User: What is the target, and where does the binder sit?

Model: It is 6-carboxy-5,6,7,8-tetrahydropterin synthase from an Acidobacteriota bacterium. The site spans strand residues at positions 10–12, 14, 27 and 28, loops at 26, 62–65 and 69, and a helix at 68.

User: The target sequence is: MRFTICSSFLATHRIRIDVDGTLEPMHAHNWRIGAFLTVPENNMGAVSEAEAFLSEWVSRYDGNCLNDVAPFDAINPTAEEVARALADEITDSVPKATVECIEVGEAAGFSAIYWPEAK

The starting binder, a nanobody, is: EVKLVESGGGLVQPGGSLRLSCAASGSLSSFLLMGWYRQTPGKQRDLVADILIKGSKNYGDSVKGRFTISRDNTKNTVYLQMNSLKPEDTAVYYCYGLSADDTEYWGQGTQVTVSS

Predicted structure:
Amino acid sequence: MRFTICSSFLATHRIRIDVDGTLEPMHAHNWRIGAFLTVPENNMGAVSEAEAFLSEWVSRYDGNCLNDVAPFDAINPTAEEVARALADEITDSVPKATVECIEVGEAAGFSAIYWPEAK
Amino acid sequence: EVKLVESGGGLVQPGGSLRLSCAASGSLSSFLLMGWYRQTPGKQRDLVADILIKGSKNYGDSVKGRFTISRDNTKNTVYLQMNSLKPEDTAVYYCYGLSADDTEYWGQGTQVTVSS
């Protein structure tokens, strides 16, 4: 059974752009998250777990700077890396759910889609 | 239209204190980040302090322990308490705001002068 869970949060970020550690200016976005998931048929427990996980996950970043909150204190907080980090954490924390893709939008007309490898 | 309006600048002796205030006018619901920069003639603007909507604070190294930033989210207002002022703190202080739609706002600046 395929289902989609969506959430959003308001956060700032700065991108690290070169070998000398120069940072881009601080940017603010309404980050829009779409998680496209598959669960076993009639497993409403897995759906509930995925929803609860996403709610907790976004609460870590809402109203914060991504660069100050793990894992983005070490990983460059691009939309692609945000999508990858969420996909990995759902896979680890909601084992009955399979991540098909994660979509992360940070501005109108711009989004990243992360497709984990099949398996 | 949103404008940032500073107040509280002026002339003070070394070791003195000032409190800067900056209020947003207009109907913007909130800034994710508010803060203060300062500039001396011939130099770039330097971060003095900033504060996120949830209260996380960041300070420039030269002001840590002497300056305290705070904000009142219900008034869209940011404050800078400046204690133990030194001649090196003499500058134009600019209010800064970053809105959720990634728009930067700057105040017109207020002069702080620390001299004996």

Model: Nothing here has been made or tested; all structures and binding effects are computed. Numbering is sequential along each chain, with no antibody scheme. Each mutant is built on and compared with the incumbent, the best design so far.

User: The first mutant combines Ile53 to Leu in CDR2 with Leu98 to Ile in CDR3. Ile53 touches target Gly63, and Leu98 lies against target Met26, His27 and Ala28. What happens to the bound state?

Model: It is predicted to be destabilised, with no reliable placement on the target. Both mutations only move a side-chain branch, so shape may matter at one or both positions.

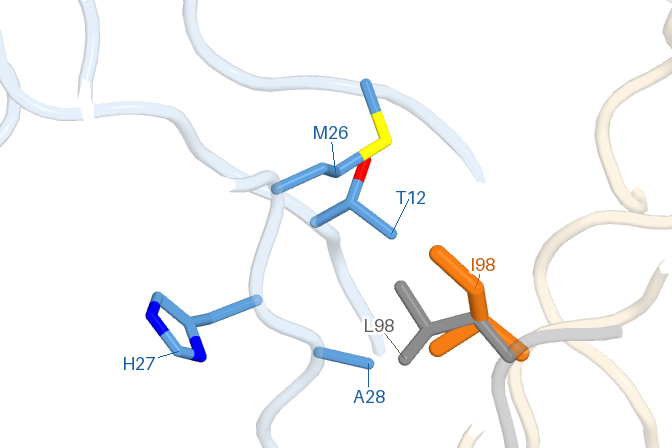
Leu98 to Ile near target Thr12, Met26, His27 and Ala28, with the old side chain gray, the new one orange and target residues blue. These views use one predicted model apiece and draw its polar contacts as dashes; the text counts only contacts that most of the models share.

User: Leu52 in CDR2 rests on target Asn64 and Cys65. Does Leu52 to Gly make the binder less sticky?

Model: Yes, far less sticky in the prediction, with no dependable pose. Glycine offers this target loop no side chain and may also loosen CDR2.

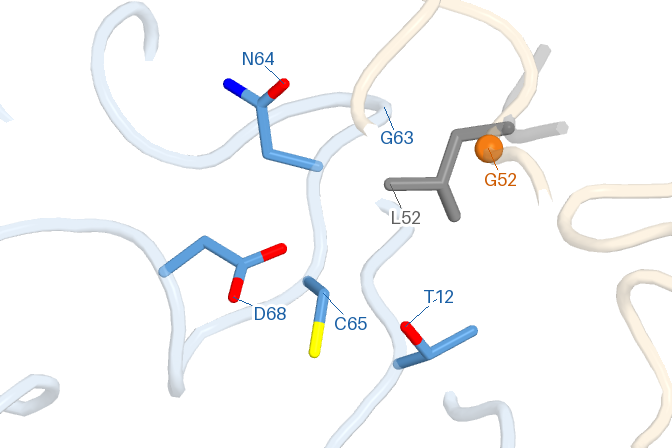
Leu52 to Gly near target Gly63, Asn64, Cys65 and Asp68.

User: Does Leu98 to Ile alone, against target Met26, His27 and Ala28, keep, gain or lose binding?

Model: It is likely to lose binding, and its placement is uncertain. Isoleucine branches closer to the backbone, which may fit poorly in these surroundings. That could account for the first mutant's loss.

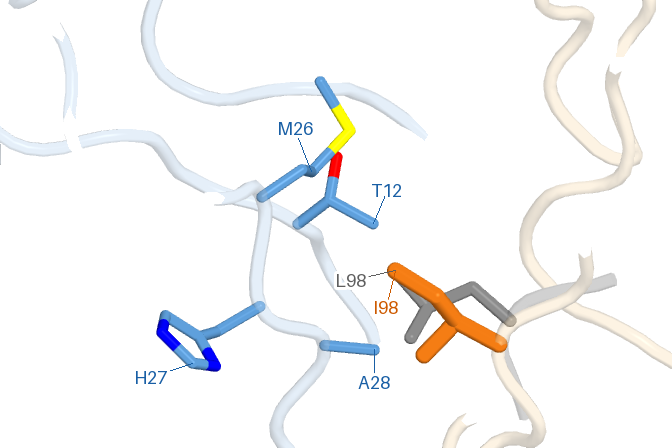
Leu98 to Ile near target Thr12, Met26, His27 and Ala28.

User: How would binding shift with only Ile53 to Leu, beside target Gly63?

Model: It is predicted to stay about the same, so the incumbent remains. Leu53 just grazes Gly63, suggesting that the exact shape of this small contact matters little.

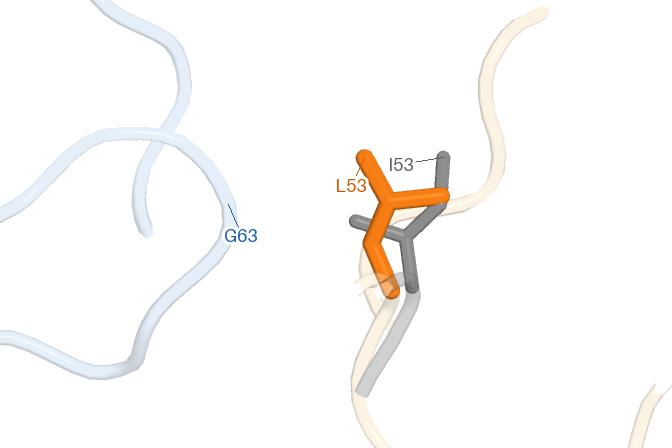
Ile53 to Leu beside target Gly63.

User: Take Ile53 to Leu and Leu98 to Ile, at those same contacts, plus Ser56 to Ile in CDR2, where the serine has no steady target contact. Is affinity intact?

Model: No, predicted affinity drops sharply, and no clear pose emerges. The loss exceeds the first mutant's, so Ile56 seems unhelpful in this combination, though contacts do not explain why.

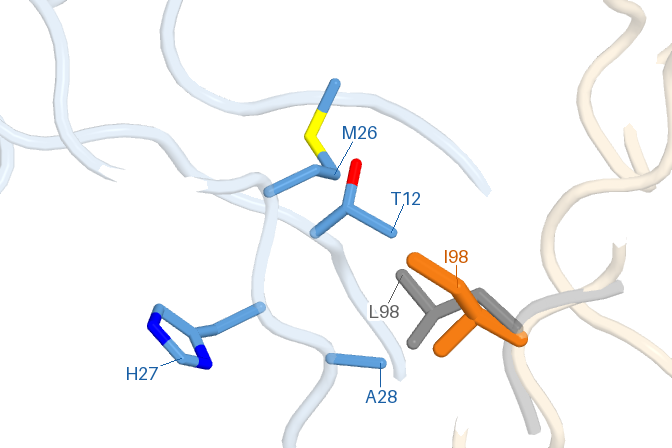
Leu98 to Ile, overlaid on the incumbent's pose, near target Thr12, Met26, His27 and Ala28.

User: Lys54 in CDR2 touches target Asp62 and Gly63, hydrogen-bonding to the Asp62 backbone. Ala100 in CDR3 touches target Leu10. Lys54 to Gln with Ala100 to Gln: keep, cut or indifferent?

Model: Cut; predicted binding worsens greatly, leaving no trustworthy pose. Removing a positive charge near Asp62 could hurt, as could a larger polar group against Leu10.

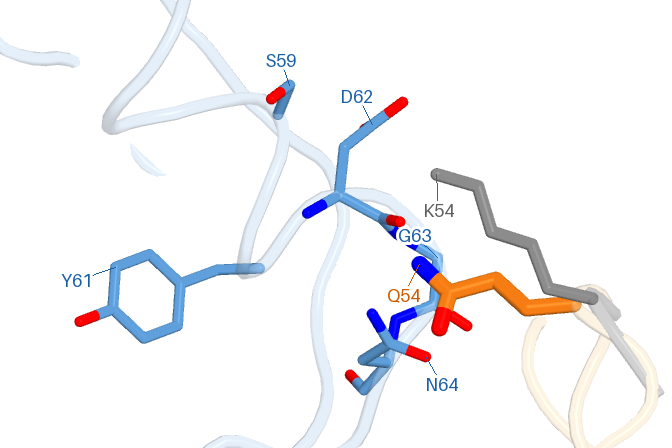
Lys54 to Gln, overlaid on the incumbent's pose, near target Asp62, Gly63 and Asn64.

User: How does Leu98 to Trp, at the contact with target Met26, His27 and Ala28, affect the bound state?

Model: It is predicted to be strongly destabilised, with the binder's position unresolved. The indole ring is probably too bulky for the space leucine occupies.

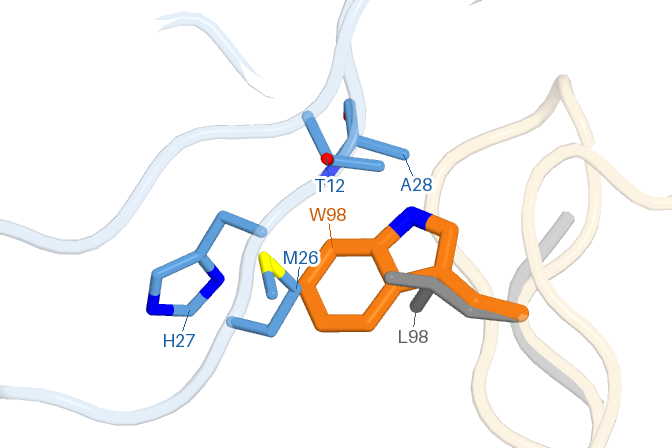
Leu98 to Trp, overlaid on the incumbent's pose, near target Thr12, Met26, His27 and Ala28.

User: Lys54 bonds to the target's Asp62 backbone, and Leu98 covers target Met26 to Ala28. Is the binder less sticky with Lys54 to Pro and Leu98 to Val?

Model: Yes, it is modelled as much less sticky, without a settled pose. Proline removes a charge and a backbone NH, while valine shortens a hydrophobic contact. Either could be responsible.

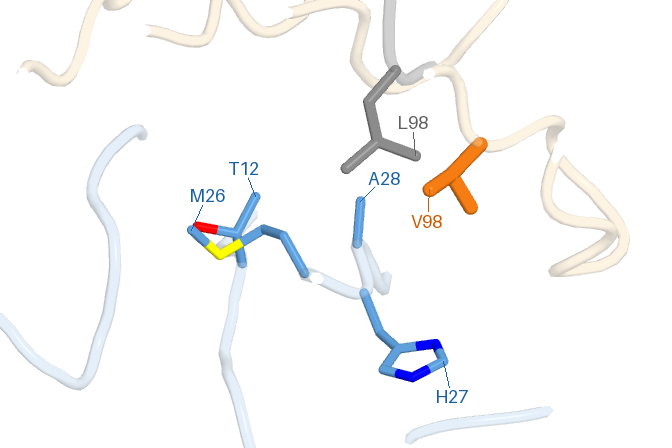
Leu98 to Val near target Thr12, Met26, His27 and Ala28.

User: Leu52 lies on target Asn64 and Cys65, and Ile53 on target Gly63. Does Leu52 to Ser with Ile53 to Leu keep, gain or lose binding?

Model: It is likely to gain binding, and becomes the incumbent. Ser52 hydrogen-bonds to Asn64, and the backbones of Leu53 and binder Lys54 both bond with that of Gly63. Lys54 also reaches target Asn64 and the target's Ser59 backbone.

Since Leu53 alone changes little, serine probably drives the gain, perhaps with its help. A small side chain may let the two loops approach while supplying the hydroxyl that glycine lacks.

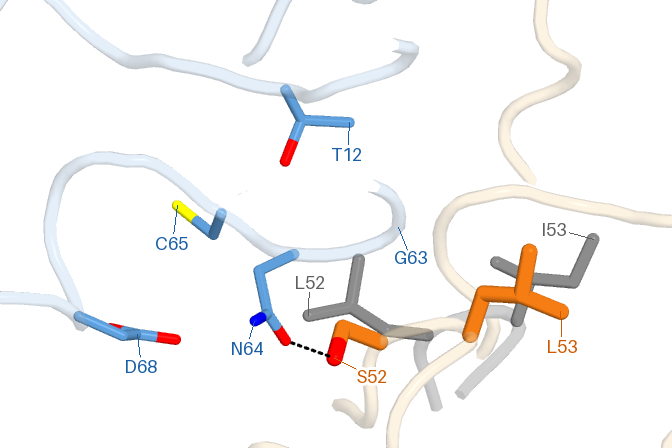
Leu52 to Ser and Ile53 to Leu near target Gly63, Asn64, Cys65 and Asp68.

User: Ser52 now bonds to target Asn64. In CDR3, Ser99 brushes target Ala28, and Asp102 hydrogen-bonds to target His27 and the Ala28 backbone. How would binding shift with Ser52 to Thr, Ser99 to Ala and Asp102 to Asn?

Model: It is expected to weaken greatly, with no reliable pose. Asparagine loses the charge and replaces an accepting oxygen with a donor, while threonine's methyl may crowd Asn64. No single cause is isolated.

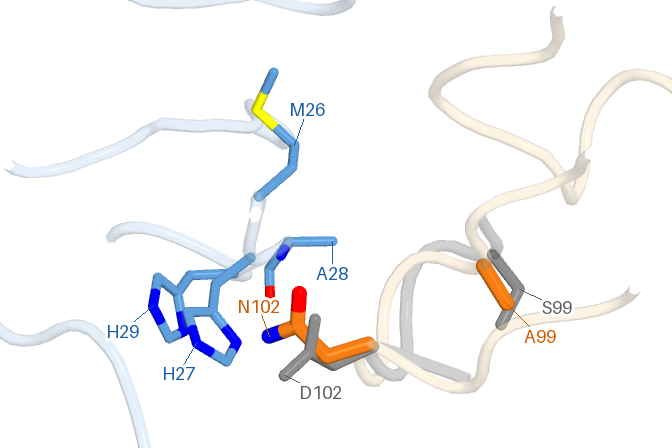
Asp102 to Asn and Ser99 to Ala, overlaid on the incumbent's pose, near target Met26, His27, Ala28 and His29.

User: Ser52 bonds to target Asn64, Lys54 to the target backbone at Ser59, Asp62 and Gly63, and Asp102 to target His27 and Ala28. Do Ser52 to Trp, Lys54 to Ser and Asp102 to Gly leave affinity intact?

Model: No, computed affinity falls steeply, and the placement is uncertain. Three hydrogen-bonding side chains change together, plausibly disrupting both the CDR2 and CDR3 contacts.

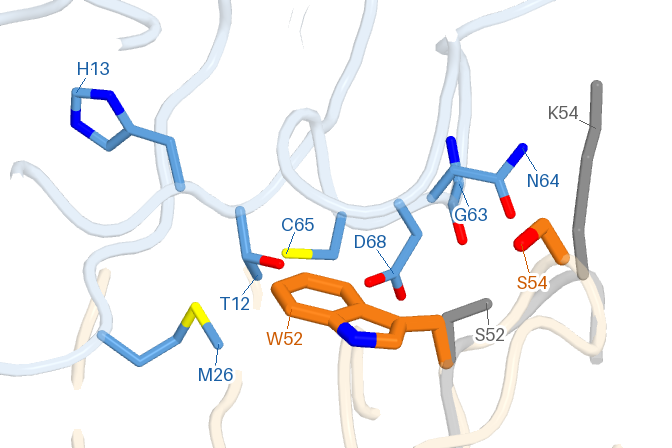
Lys54 to Ser and Ser52 to Trp, overlaid on the incumbent's pose, near target Gly63, Asn64, Cys65 and Asp68.

User: In this incumbent, Ser56 hydrogen-bonds to target Asp68, while Asp102 holds target His27 and Ala28. What is your call on Ser56 to Asn with Asp102 to Asn?

Model: Cut; predicted binding is far worse, and no firm pose appears. Asp102 to Asn recurs in a large loss, which casts suspicion on it, though Asn56 may contribute.

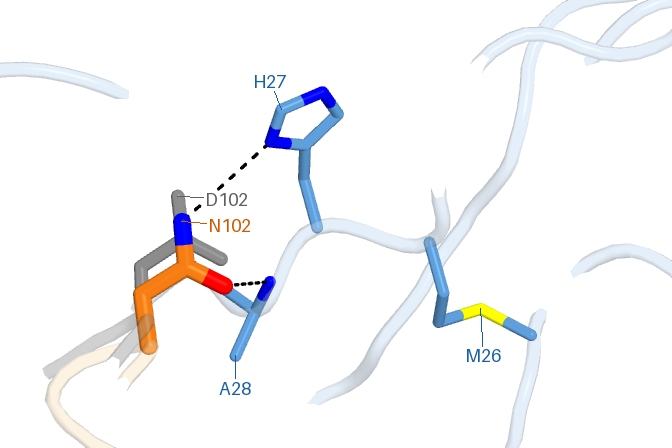
Asp102 to Asn near target Met26, His27 and Ala28.

User: What happens to the bound state with Ser52 to Thr, Ser56 to Asn and Asp102 to Asn, replacing partners of target Asn64, Asp68 and His27 respectively?

Model: It is predicted to be greatly destabilised, again without a dependable pose. The two asparagines already give a large loss, so this says little about threonine.

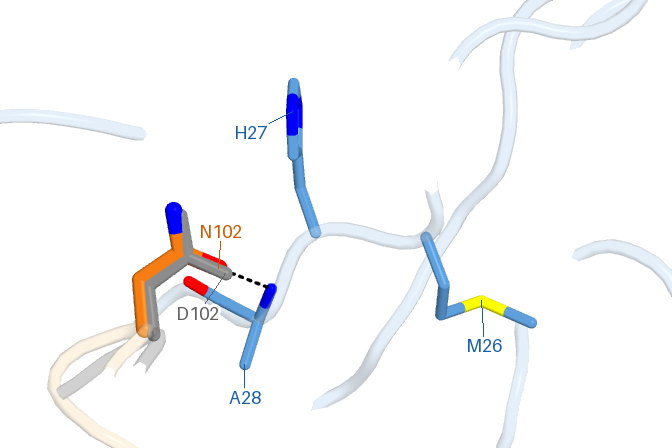
Asp102 to Asn beside target Met26, His27 and Ala28.

User: Does Ser56 to Ile alone, replacing the hydroxyl that bonds to target Asp68, make the binder less sticky?

Model: No, it is predicted to be stickier, and becomes the incumbent. Ile56 nestles against target Asn64 and Asp68, while binder Lys54 loses its bond to target Ser59. Covering that surface may be worth more than the hydrogen bonds. Ile56 fares badly earlier, alongside Leu52 and Ile98, so its benefit apparently depends on context.

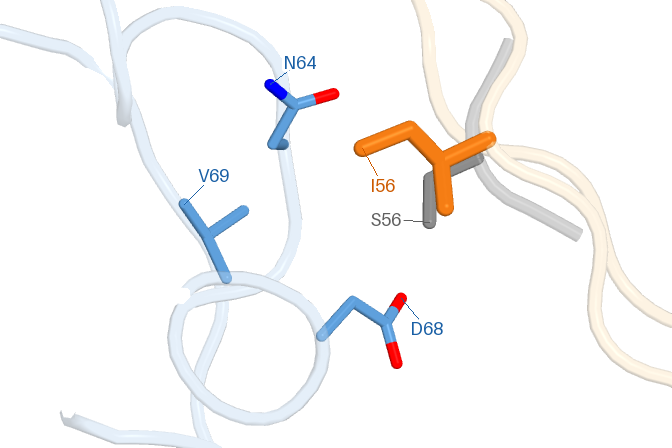
Ser56 to Ile near target Asn64, Asp68 and Val69.

User: Met34 in CDR1 has no steady target contact. In CDR3, Leu98 now touches target Thr12, Met26, His27 and Ala28, and Glu104 skims Met26. Do Met34 to Val, Leu98 to Ile and Glu104 to His keep, gain or lose binding?

Model: They are likely to gain binding, and all three enter the incumbent. His104 hydrogen-bonds to the Met26 backbone, Ile98 retains only Thr12 and Met26, and Val34 makes no steady contact. Around target Asp68, binder Ile56 loses touch, binder Asn58 trades its hydrogen bond for simple contact, and binder Asp50 brings a like charge close.

Histidine can donate to a backbone carbonyl as charged glutamate cannot, which may explain the gain, but no mutation is isolated. Ile98, harmful in the starting design, is at least accommodated here.

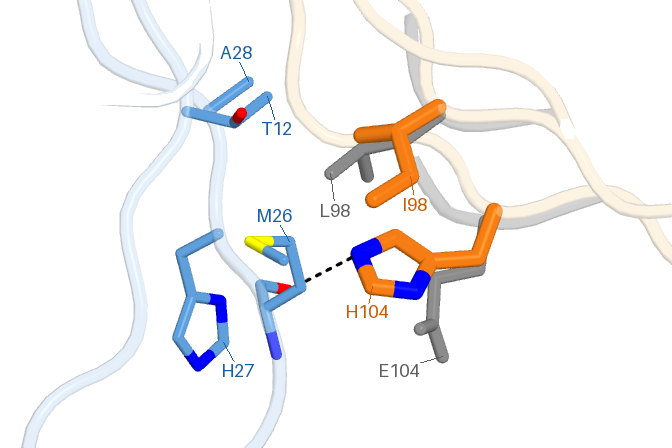
Leu98 to Ile and Glu104 to His near target Thr12, Met26, His27 and Ala28.

User: Leu32 in CDR1 lies on target Leu10, Ala11 and Thr12. Ser52 bonds to target Asn64, and Leu53 to the target's Gly63 backbone. How would binding shift with Leu32 to Met, Ser52 to Arg and Leu53 to Phe?

Model: It is expected to weaken greatly. Met32 keeps those contacts and adds Gly63, and Arg52 touches target Cys65 and forms a salt bridge with target Asp68. Phe53 still touches Gly63 but loses the backbone bond, and binder residues 52, 54 and 56 all leave Asn64. The larger side chains may push the loops apart, costing more than the salt bridge returns.

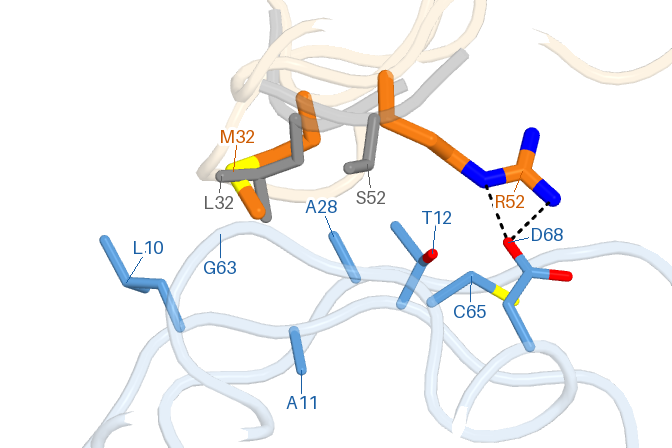
Leu32 to Met and Ser52 to Arg near target Leu10, Ala11, Thr12, Gly63, Cys65 and Asp68.

User: Ile56 touches target Asn64, Ala100 touches target Leu10, and Asp102 bonds to target His27 and Ala28. Do Ile56 to Leu, Ala100 to Arg and Asp102 to Tyr leave affinity intact?

Model: No, predicted affinity drops heavily, with no clear pose. Two bulky CDR3 side chains and a lost carboxylate are plausible causes, though Leu56 cannot be excluded.

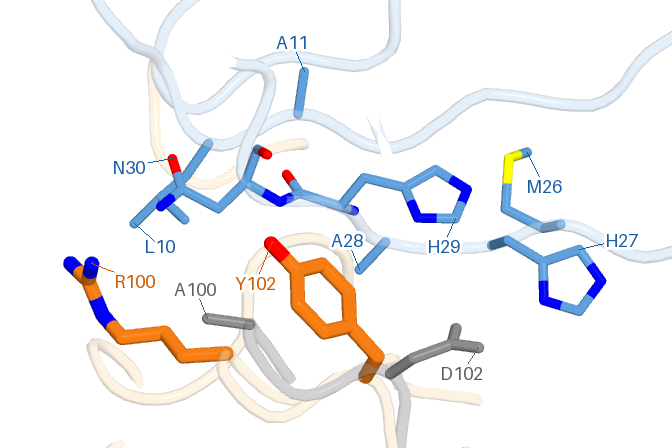
Asp102 to Tyr and Ala100 to Arg, overlaid on the incumbent's pose, near target Leu10, His27, Ala28 and His29.

User: Which design is best overall?

Model: The incumbent carrying Val34, Ser52, Leu53, Ile56, Ile98 and His104. It is predicted to bind far better than the starting design, with moderate confidence in the interface.

Its sequence is: EVKLVESGGGLVQPGGSLRLSCAASGSLSSFLLVGWYRQTPGKQRDLVADISLKGIKNYGDSVKGRFTISRDNTKNTVYLQMNSLKPEDTAVYYCYGISADDTHYWGQGTQVTVSS

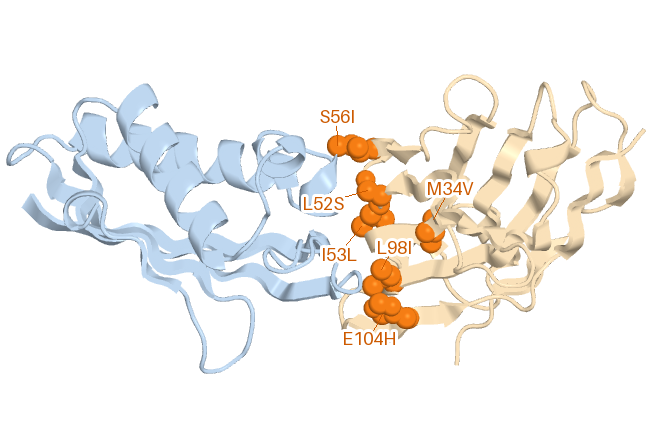
The final complex, with the target pale blue, the binder pale orange and side chains that differ from the start as orange spheres.

User: What does this target want from a binder?

Model: The predictions favor a CDR2 held close to the target's Asp62–Asn64 loop. That means a small hydrogen-bonding Ser52 and a hydrophobic Ile56 at Asn64, backbone bonds from residues 53 and 54 to Gly63, and a positive Lys54, which finally forms a salt bridge with Asp62.

On the target's strands and neighbouring Met26, they favor modest nonpolar side chains: Leu32 over Leu10 to Thr12, Ala100 at Leu10, and Leu33 and Leu98 or Ile98 at Met26, the choice at 98 depending on context. Polar contacts complete the interface, with binder Asp102 at His27 and Ala28, His104 at the Met26 backbone, and framework Tyr37 at Arg14.

The predictions disfavor glycine at binder position 52 and tryptophan at 98. They also argue against bulk at 52 or 100 and against replacing Lys54 or Asp102, although that evidence comes only from combined mutations.